The target is ribonuclease VapC from Caulobacter. The site is mostly helical, with exposed hydrophobic side chains among charged ones, and the binder is an 82-residue minibinder. All structures and binding changes here are computed predictions, with no measurement to confirm them.

Target sequence: MSLSFDTCVLIDILRGRRPEFREQLRLLLVDETPLHLCTFAFHELMYGVEISARPNFQRERALEVCGFFKMADWTIDDAWATARLRTELRGRGQPIGAIDALVAGQALARGWTLVTSNVREFARVEGLDIQDWSRP

Starting binder: MSEAVRALFEEAEYLLERGNPKKFASKALARALENFEKFVRDVEEGRLGGVSPEDVRILHESHYNTLELAVEVLAAKLRRQQ

The two are predicted to dock like this:
């Protein structure tokens, strides 16, 4: 089982709001579960760092946590899967955020399970395996 | 598990002093050591503007916690080879 992480989970780890997320990450790493981070999720995280009140402080912590992840470059296969899921959601009148669609499309293309604390957004994506961290 | 992890952590610190983290079997540990080395250098060279002395202490502790986790991951990998 390979995992891809949504930006919101990483933000919660960095802010210390969900201390159980750090322990959950530790257990996954000890179990050698492959952890991936879509480059668009990385972009969202680093943009938030750069506009923060203390960007040098936050960047240090963000890069430290990201060191446990395999960066997942976005490819042509990811693009095809994203186009298909966006077409399906458009047909159902259930829009999803643009970056969320890119992250979900990559997870679909790669057969990865998406870890998120924003399950409502991603639950609309057919065929996407989700690991829900919104609850203890 | 914490005692085994602590022993591997001490080995990682010893290897860090030798300055070649790319030779480590664990990518997580190699990354953590590279990040720590860069952090120390950035502090020494004054490249962390807007970071107070208390922030440096917090970041230093955070780096040690990350190294401990990376050693724990390595230890788990080594046990699995048995």
């Amino acid at each position: 089982m390979s995992l891809s992480f949504d930006t919101c989970v990483l933000i919660d780890i960095l802010r210390g709001r969900r201390p159980e997320f750090r322990e959950q990450l530790r257990l996954l790493l000890v179990d050698e579960t492959p952890l991936h981070l879509c480059t668009f999720a990385f972009h969202e995280l680093m943009y938030g760092v750069e506009i923060s009140a203390r960007p040098n402080f936050q960047r240090e912590r963000a890069l430290e946590v990201c060191g446990f992840f395999k960066m997942a470059d976005w490819t042509i296969d990811d693009a095809w899967a994203t186009a298909r899921l966006r077409t399906e959601l458009r047909g159902r009148g259930q829009p999803i955020g643009a970056i969320d669609a890119l992250v979900a499309g990559q997870a679909l293309a790669r057969g990865w399970t998406l870890v998120t604390s924003n399950v409502r957004e991603f639950a609309r994506v057919e065929g996407l395996d989700i690991q829900d961290w919104s609850r203890p | 598990m914490s005692e085994a992890v602590r022993a591997l952590f001490e080995e990682a610190e010893y290897l860090l002093e030798r300055g070649n983290p790319k030779k480590f079997a664990s990518k997580a540990l190699a990354r953590a050591l590279e990040n720590f080395e860069k952090f120390v250098r950035d502090v020494e060279e004054g490249r962390l503007g807007g970071v107070s002395p208390e922030d440096v202490r917090i970041l230093h502790e955070s780096h040690y916690n990350t190294l401990e986790l990376a050693v724990e991951v390595l230890a788990a990998k080594l046990r699995r080879q048995q």

Each step makes replacements in the best design so far and is compared with it.

## Position 35

Judge the asparagine 35 to glycine variant: does predicted binding drop? No, it climbs, and this design is carried forward.

Asn35, in the binder's second helix, only grazes the target's Leu63 and Glu64, and glycine makes no lasting contact. Elsewhere, binder Phe24 settles against the target's Phe68, Phe69 and Lys70, while binder Asp42 is no longer near the like-charged target Glu60. The benefit may come from this repositioning.

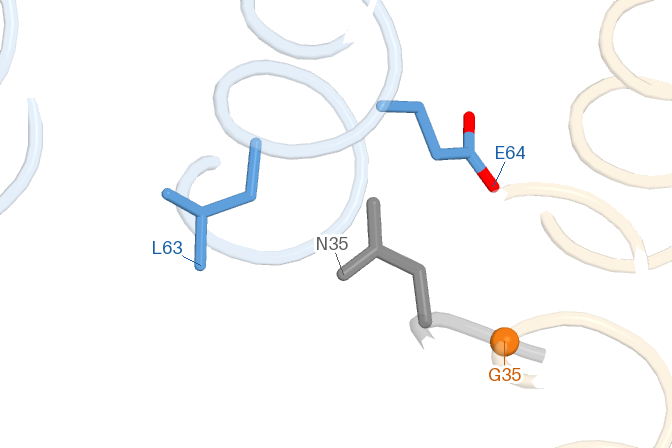
Asparagine 35 to glycine near target Leu63 and Glu64, with the old side chain gray, the new one orange and target residues blue. Only one of the repeated predictions is pictured each time, with dashes for its possible hydrogen bonds; the discussion ignores those that don't recur across predictions.

## Positions 24, 69 and 77

What happens if we go with phenylalanine 24 to tyrosine, leucine 69 to tryptophan and lysine 77 to valine? Predicted binding gets much weaker.

No reliable binding arrangement emerges. Binder Phe24 and Leu69 both cover target Phe68, so an added hydroxyl or a bulky ring may disturb that packing. Valine also cannot form Lys77's salt bridge to target Glu32. The effects cannot be separated.

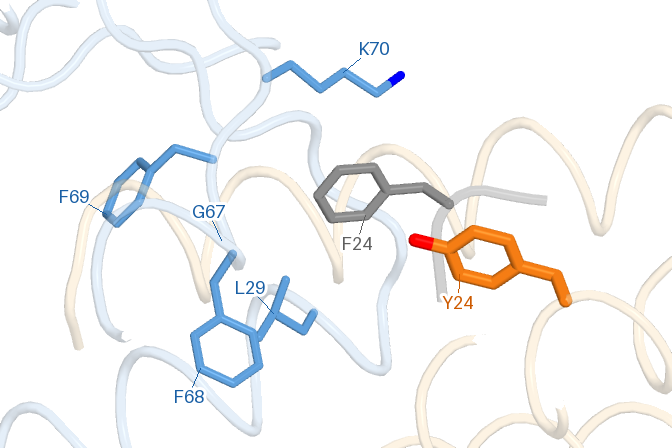
Phenylalanine 24 to tyrosine, laid onto the earlier pose, beside target Phe68, Phe69 and Lys70.

## Positions 72 and 76

True or false: changing glutamate 72 to tryptophan and alanine 76 to phenylalanine loosens predicted binding. True, and by a lot.

In the binder's third helix, Glu72 pairs with target Arg22 and Ala76 rests on target Val30. The variant's placement is uncertain, perhaps because the large rings both remove a charge pair and crowd the interface.

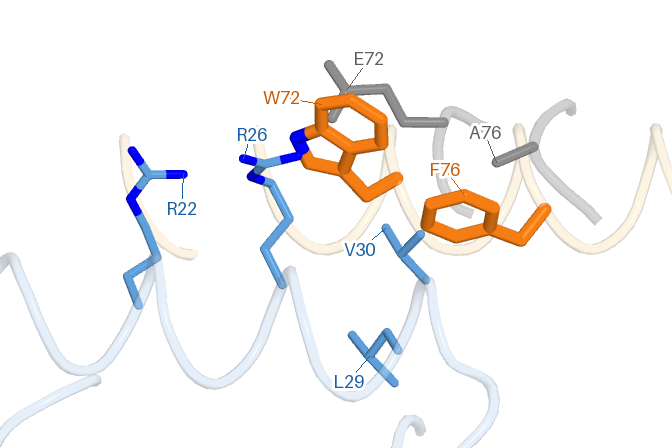
Glutamate 72 to tryptophan and alanine 76 to phenylalanine, with target Arg22, Arg26 and Val30.

## Positions 28, 63 and 69

Does changing alanine 28 to threonine, histidine 63 to arginine and leucine 69 to glutamate enhance predicted binding? No, it reduces it sharply.

The complex cannot be modelled with confidence. Binder Ala28 and Leu69 give target Phe68 nonpolar cover, which polar replacements may spoil. Arginine suits the charge of target Glu60 and Glu64, but may not reproduce His63's hydrogen bonds to them.

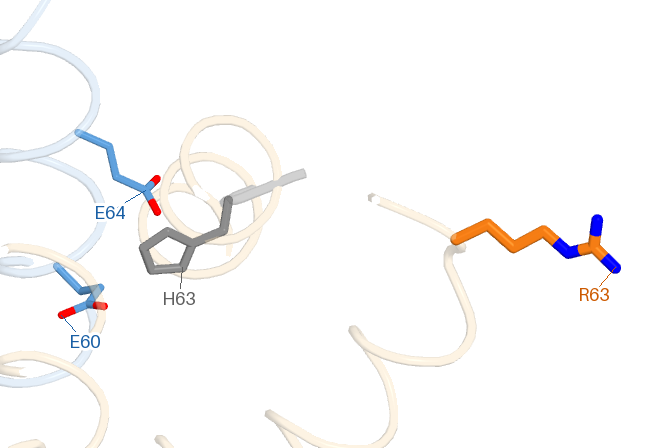
Histidine 63 to arginine, laid onto the earlier pose, with target Glu60 and Glu64.

## Positions 72 and 73

Would you keep or drop glutamate 72 to lysine with valine 73 to isoleucine? Drop them; predicted binding suffers badly.

No dependable pose is found. Lysine would put positive charge by the target's Arg22 and Arg26, and isoleucine adds bulk where binder Val73 meets target Leu29 and Val30. Either could be responsible.

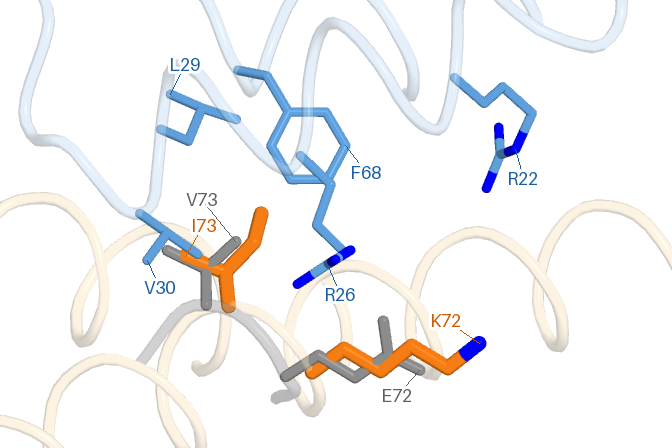
Glutamate 72 to lysine and valine 73 to isoleucine, with target Arg22, Arg26, Leu29 and Val30.

## Positions 66 and 77

Judge the variant with threonine 66 to serine and lysine 77 to isoleucine: does predicted binding drop? No, it climbs greatly, and both replacements stay.

Binder Ser66 keeps threonine's contact with target Phe68 and adds a hydrogen bond to target Glu64. Binder Ile77 gives up the salt bridge to target Glu32 but lies against both that residue and Val30. Wider hydrophobic contact may outweigh an exposed charge pair, though neither replacement is tested alone.

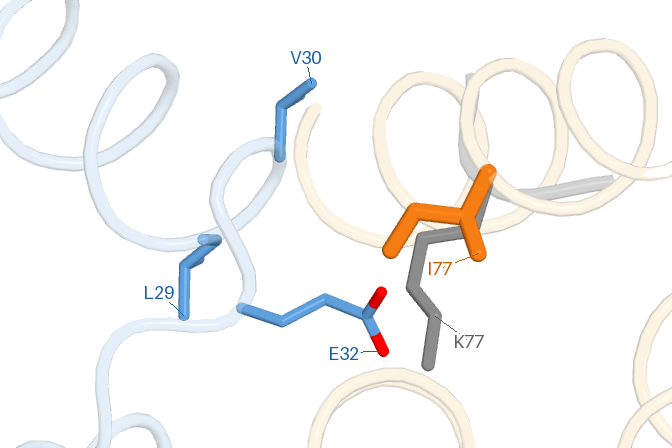
Lysine 77 to isoleucine, with target Leu29, Val30 and Glu32.

## Positions 9 and 62

What happens if we go with phenylalanine 9 to isoleucine and serine 62 to threonine? Predicted binding improves, and the pair is carried forward.

Position 9, in the binder's first helix, has no lasting target contact either way. Binder Thr62 trades serine's hydrogen bond to target Glu64 for packing against Arg61 and Glu64, while binder His63 regains a hydrogen bond to that glutamate. The extra methyl group may help fill the interface.

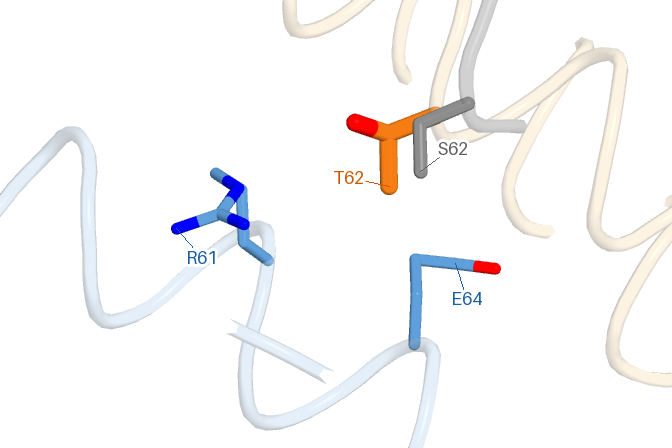
Serine 62 to threonine, with target Arg61 and Glu64.

## Positions 28 and 48

True or false: changing alanine 28 to valine and leucine 48 to arginine loosens predicted binding. True, considerably.

The variant has no trustworthy pose. Binder Ala28 brushes target Gly67 and Phe68, while Leu48, in a binder loop, has no regular target contact. This step alone cannot assign the loss.

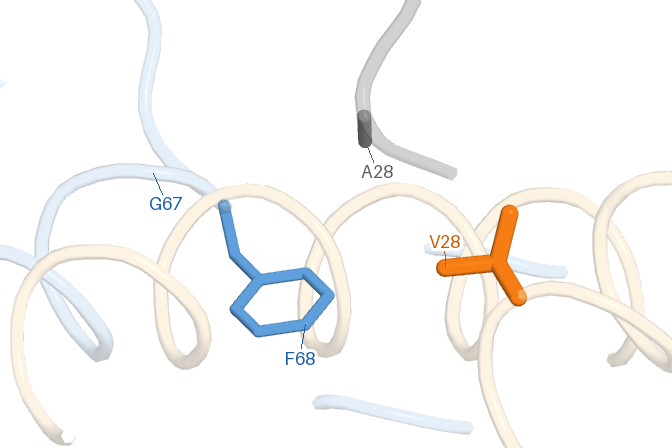
Alanine 28 to valine, laid onto the earlier pose, with target Gly67 and Phe68.

## Position 28

Does alanine 28 to valine by itself enhance predicted binding? No, it reduces it sharply.

This replacement is enough to leave the pose uncertain. Alanine's light contact with target Gly67 and Phe68 apparently does not mean there is room for a branched side chain.

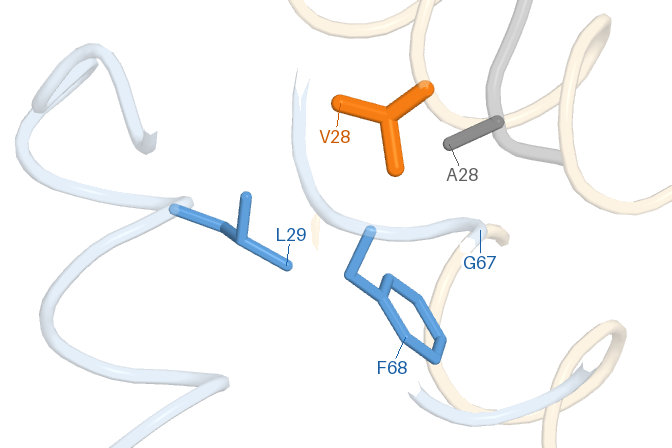
Alanine 28 to valine, with target Leu29, Gly67 and Phe68.

## Positions 63, 66 and 69

Would you keep or drop histidine 63 to phenylalanine, serine 66 to arginine and leucine 69 to phenylalanine? Drop them; predicted binding suffers heavily.

No convincing complex forms in the model. Phenylalanine cannot make binder His63's hydrogen bonds to target Glu60 and Glu64, and the larger residues at 66 and 69 may crowd target Phe68.

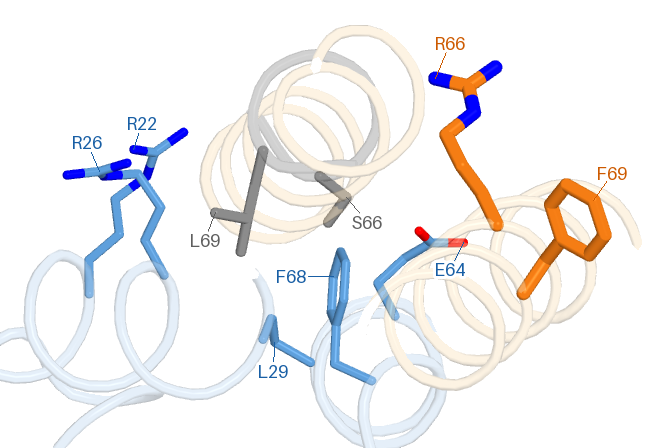
Serine 66 to arginine and leucine 69 to phenylalanine, laid onto the earlier pose, with target Arg22, Arg26, Glu64 and Phe68.

## Positions 23 and 28

Judge the variant with lysine 23 to glutamate and alanine 28 to lysine: does predicted binding drop? Yes, steeply.

Binder Lys28 lies against target Phe68 and hydrogen-bonds to its backbone, but binder Phe24 loses the target's Phe69 and Lys70. The longer side chain may displace existing packing. Glutamate at binder position 23 also loses lysine's faint contact with target Glu32, whose charge it shares.

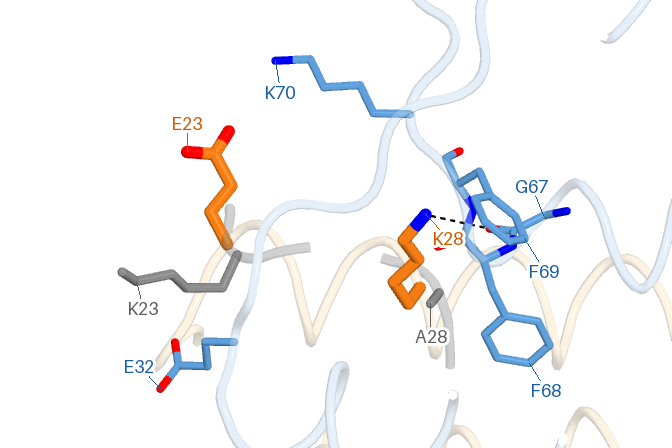
Lysine 23 to glutamate and alanine 28 to lysine, with target Glu32, Phe68, Phe69 and Lys70.

## Positions 31, 39 and 77

What happens if we go with arginine 31 to methionine, phenylalanine 39 to methionine and isoleucine 77 to histidine? Predicted binding gets far weaker.

The pose becomes unreliable. Methionine cannot supply binder Arg31's hydrogen bond to the backbone of target Gly67, and histidine may suit target Val30 less well than isoleucine. Binder Phe39 only skims target Glu60, so its part is unclear.

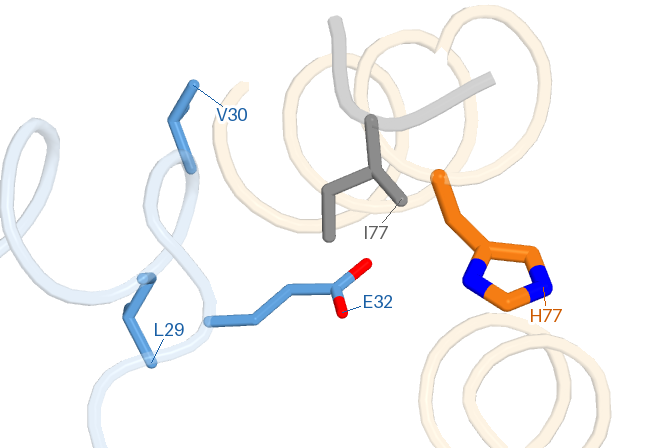
Isoleucine 77 to histidine, with target Leu29, Val30 and Glu32.

## Positions 13, 19 and 48

True or false: changing glutamate 13 to lysine, glycine 19 to alanine and leucine 48 to arginine loosens predicted binding. False; it tightens, and all three are retained.

Binder positions 13 and 19 have no lasting target contact before or after. Arg48 reaches from its loop to form a salt bridge with target Glu60, and binder Lys23 now pairs with target Glu32. These charge pairs plausibly help, though no replacement is isolated.

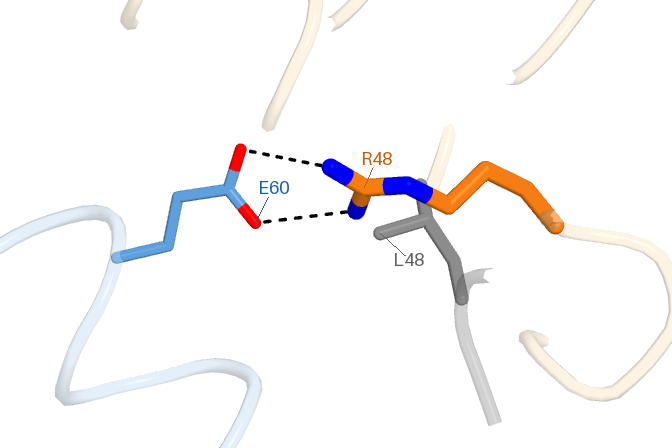
Leucine 48 to arginine beside target Glu60, with the old binder laid onto the new pose.

## Positions 39 and 73

Does changing phenylalanine 39 to methionine and valine 73 to leucine enhance predicted binding? No, it reduces it greatly.

Binder position 39 still only skims target Glu60. Binder Val73 nestles among the target's Arg26, Leu29 and Val30, whereas leucine keeps only Leu29, and the binder's salt bridges to target Arg22 disappear. Valine's compact shape seems to fit better.

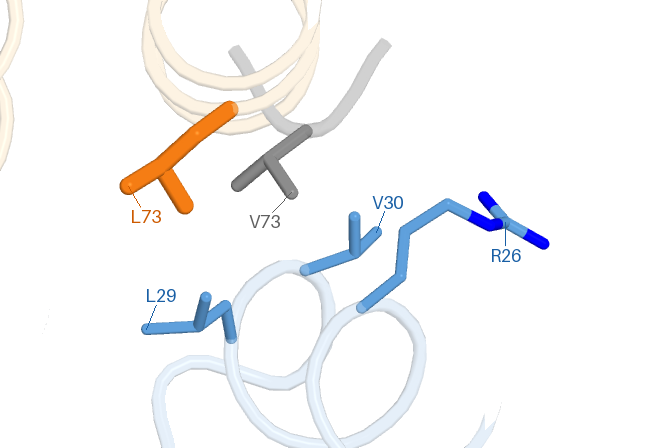
Valine 73 to leucine, with target Arg26, Leu29 and Val30.

## Positions 24, 48 and 69

Would you keep or drop phenylalanine 24 to asparagine, arginine 48 to serine and leucine 69 to glutamine? Drop them; predicted binding suffers severely.

Binder Asn24 and Gln69 both lose target Phe68, with glutamine holding only target Arg26. Binder Ser48 loses the salt bridge to target Glu60. Reduced hydrophobic cover and the missing charge pair may both contribute.

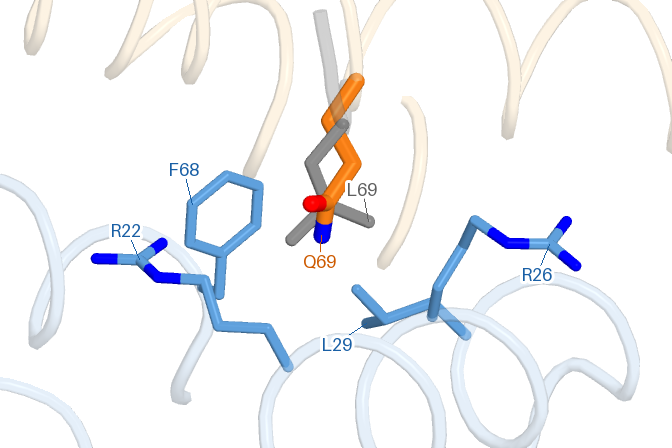
Leucine 69 to glutamine, with target Arg22, Arg26, Leu29 and Phe68.

## Position 68

Judge the glutamate 68 to leucine variant: does predicted binding drop? No, it holds about steady, and glutamate stays.

Binder Glu68 forms a salt bridge with target Arg22, which leucine only grazes. That bridge appears dispensable, perhaps because binder Glu72 can also pair with this arginine.

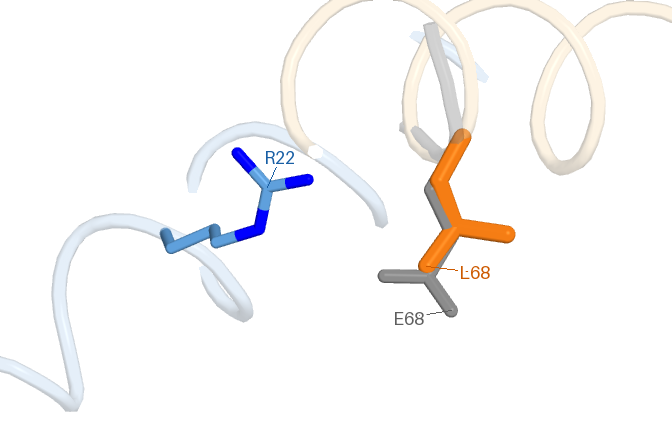
Glutamate 68 to leucine, with target Arg22.

## What this target wants

The best design overall carries Ile9, Lys13, Ala19, Gly35, Arg48, Thr62, Ser66 and Ile77. It has a confidently modelled interface and is predicted to bind far better than the starting binder.

Final binder: MSEAVRALIEEAKYLLERANPKKFASKALARALEGFEKFVRDVEEGRRGGVSPEDVRILHETHYNSLELAVEVLAAILRRQQ

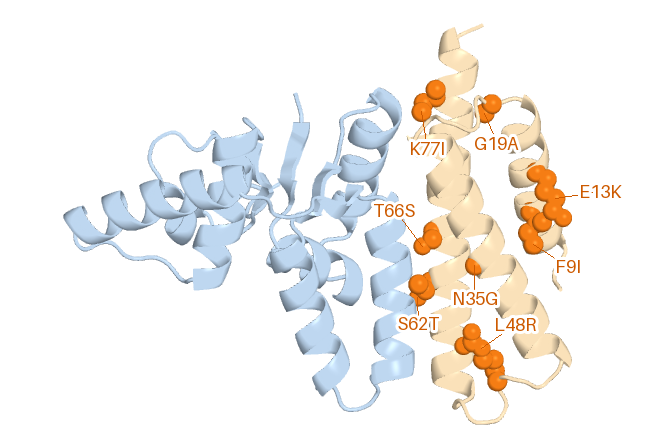
The final complex, with the target pale blue, the binder pale orange and side chains that differ from the start as orange spheres.

The predictions favor close-fitting nonpolar cover: binder Phe24, Ala28 and Leu69 around target Phe68, binder Val73, Ala76 and Ile77 along target Val30, and binder Ile58 and Leu59 on target Phe57.

Near target Glu64 they favor binder His63 for hydrogen bonding, flanked by the small Thr62 and Ser66. Around the edges they favor complementary charge, with binder Arg48 at target Glu60, binder Lys23 at target Glu32 and binder Glu72 at target Arg22.

The clearest thing to avoid is enlarging binder Ala28. On the weaker evidence of combined replacements, the predictions also disfavor bulkier side chains at binder positions 66, 69, 73 and 76, polar ones at 24 and 69, and loss of the negative charge at 72.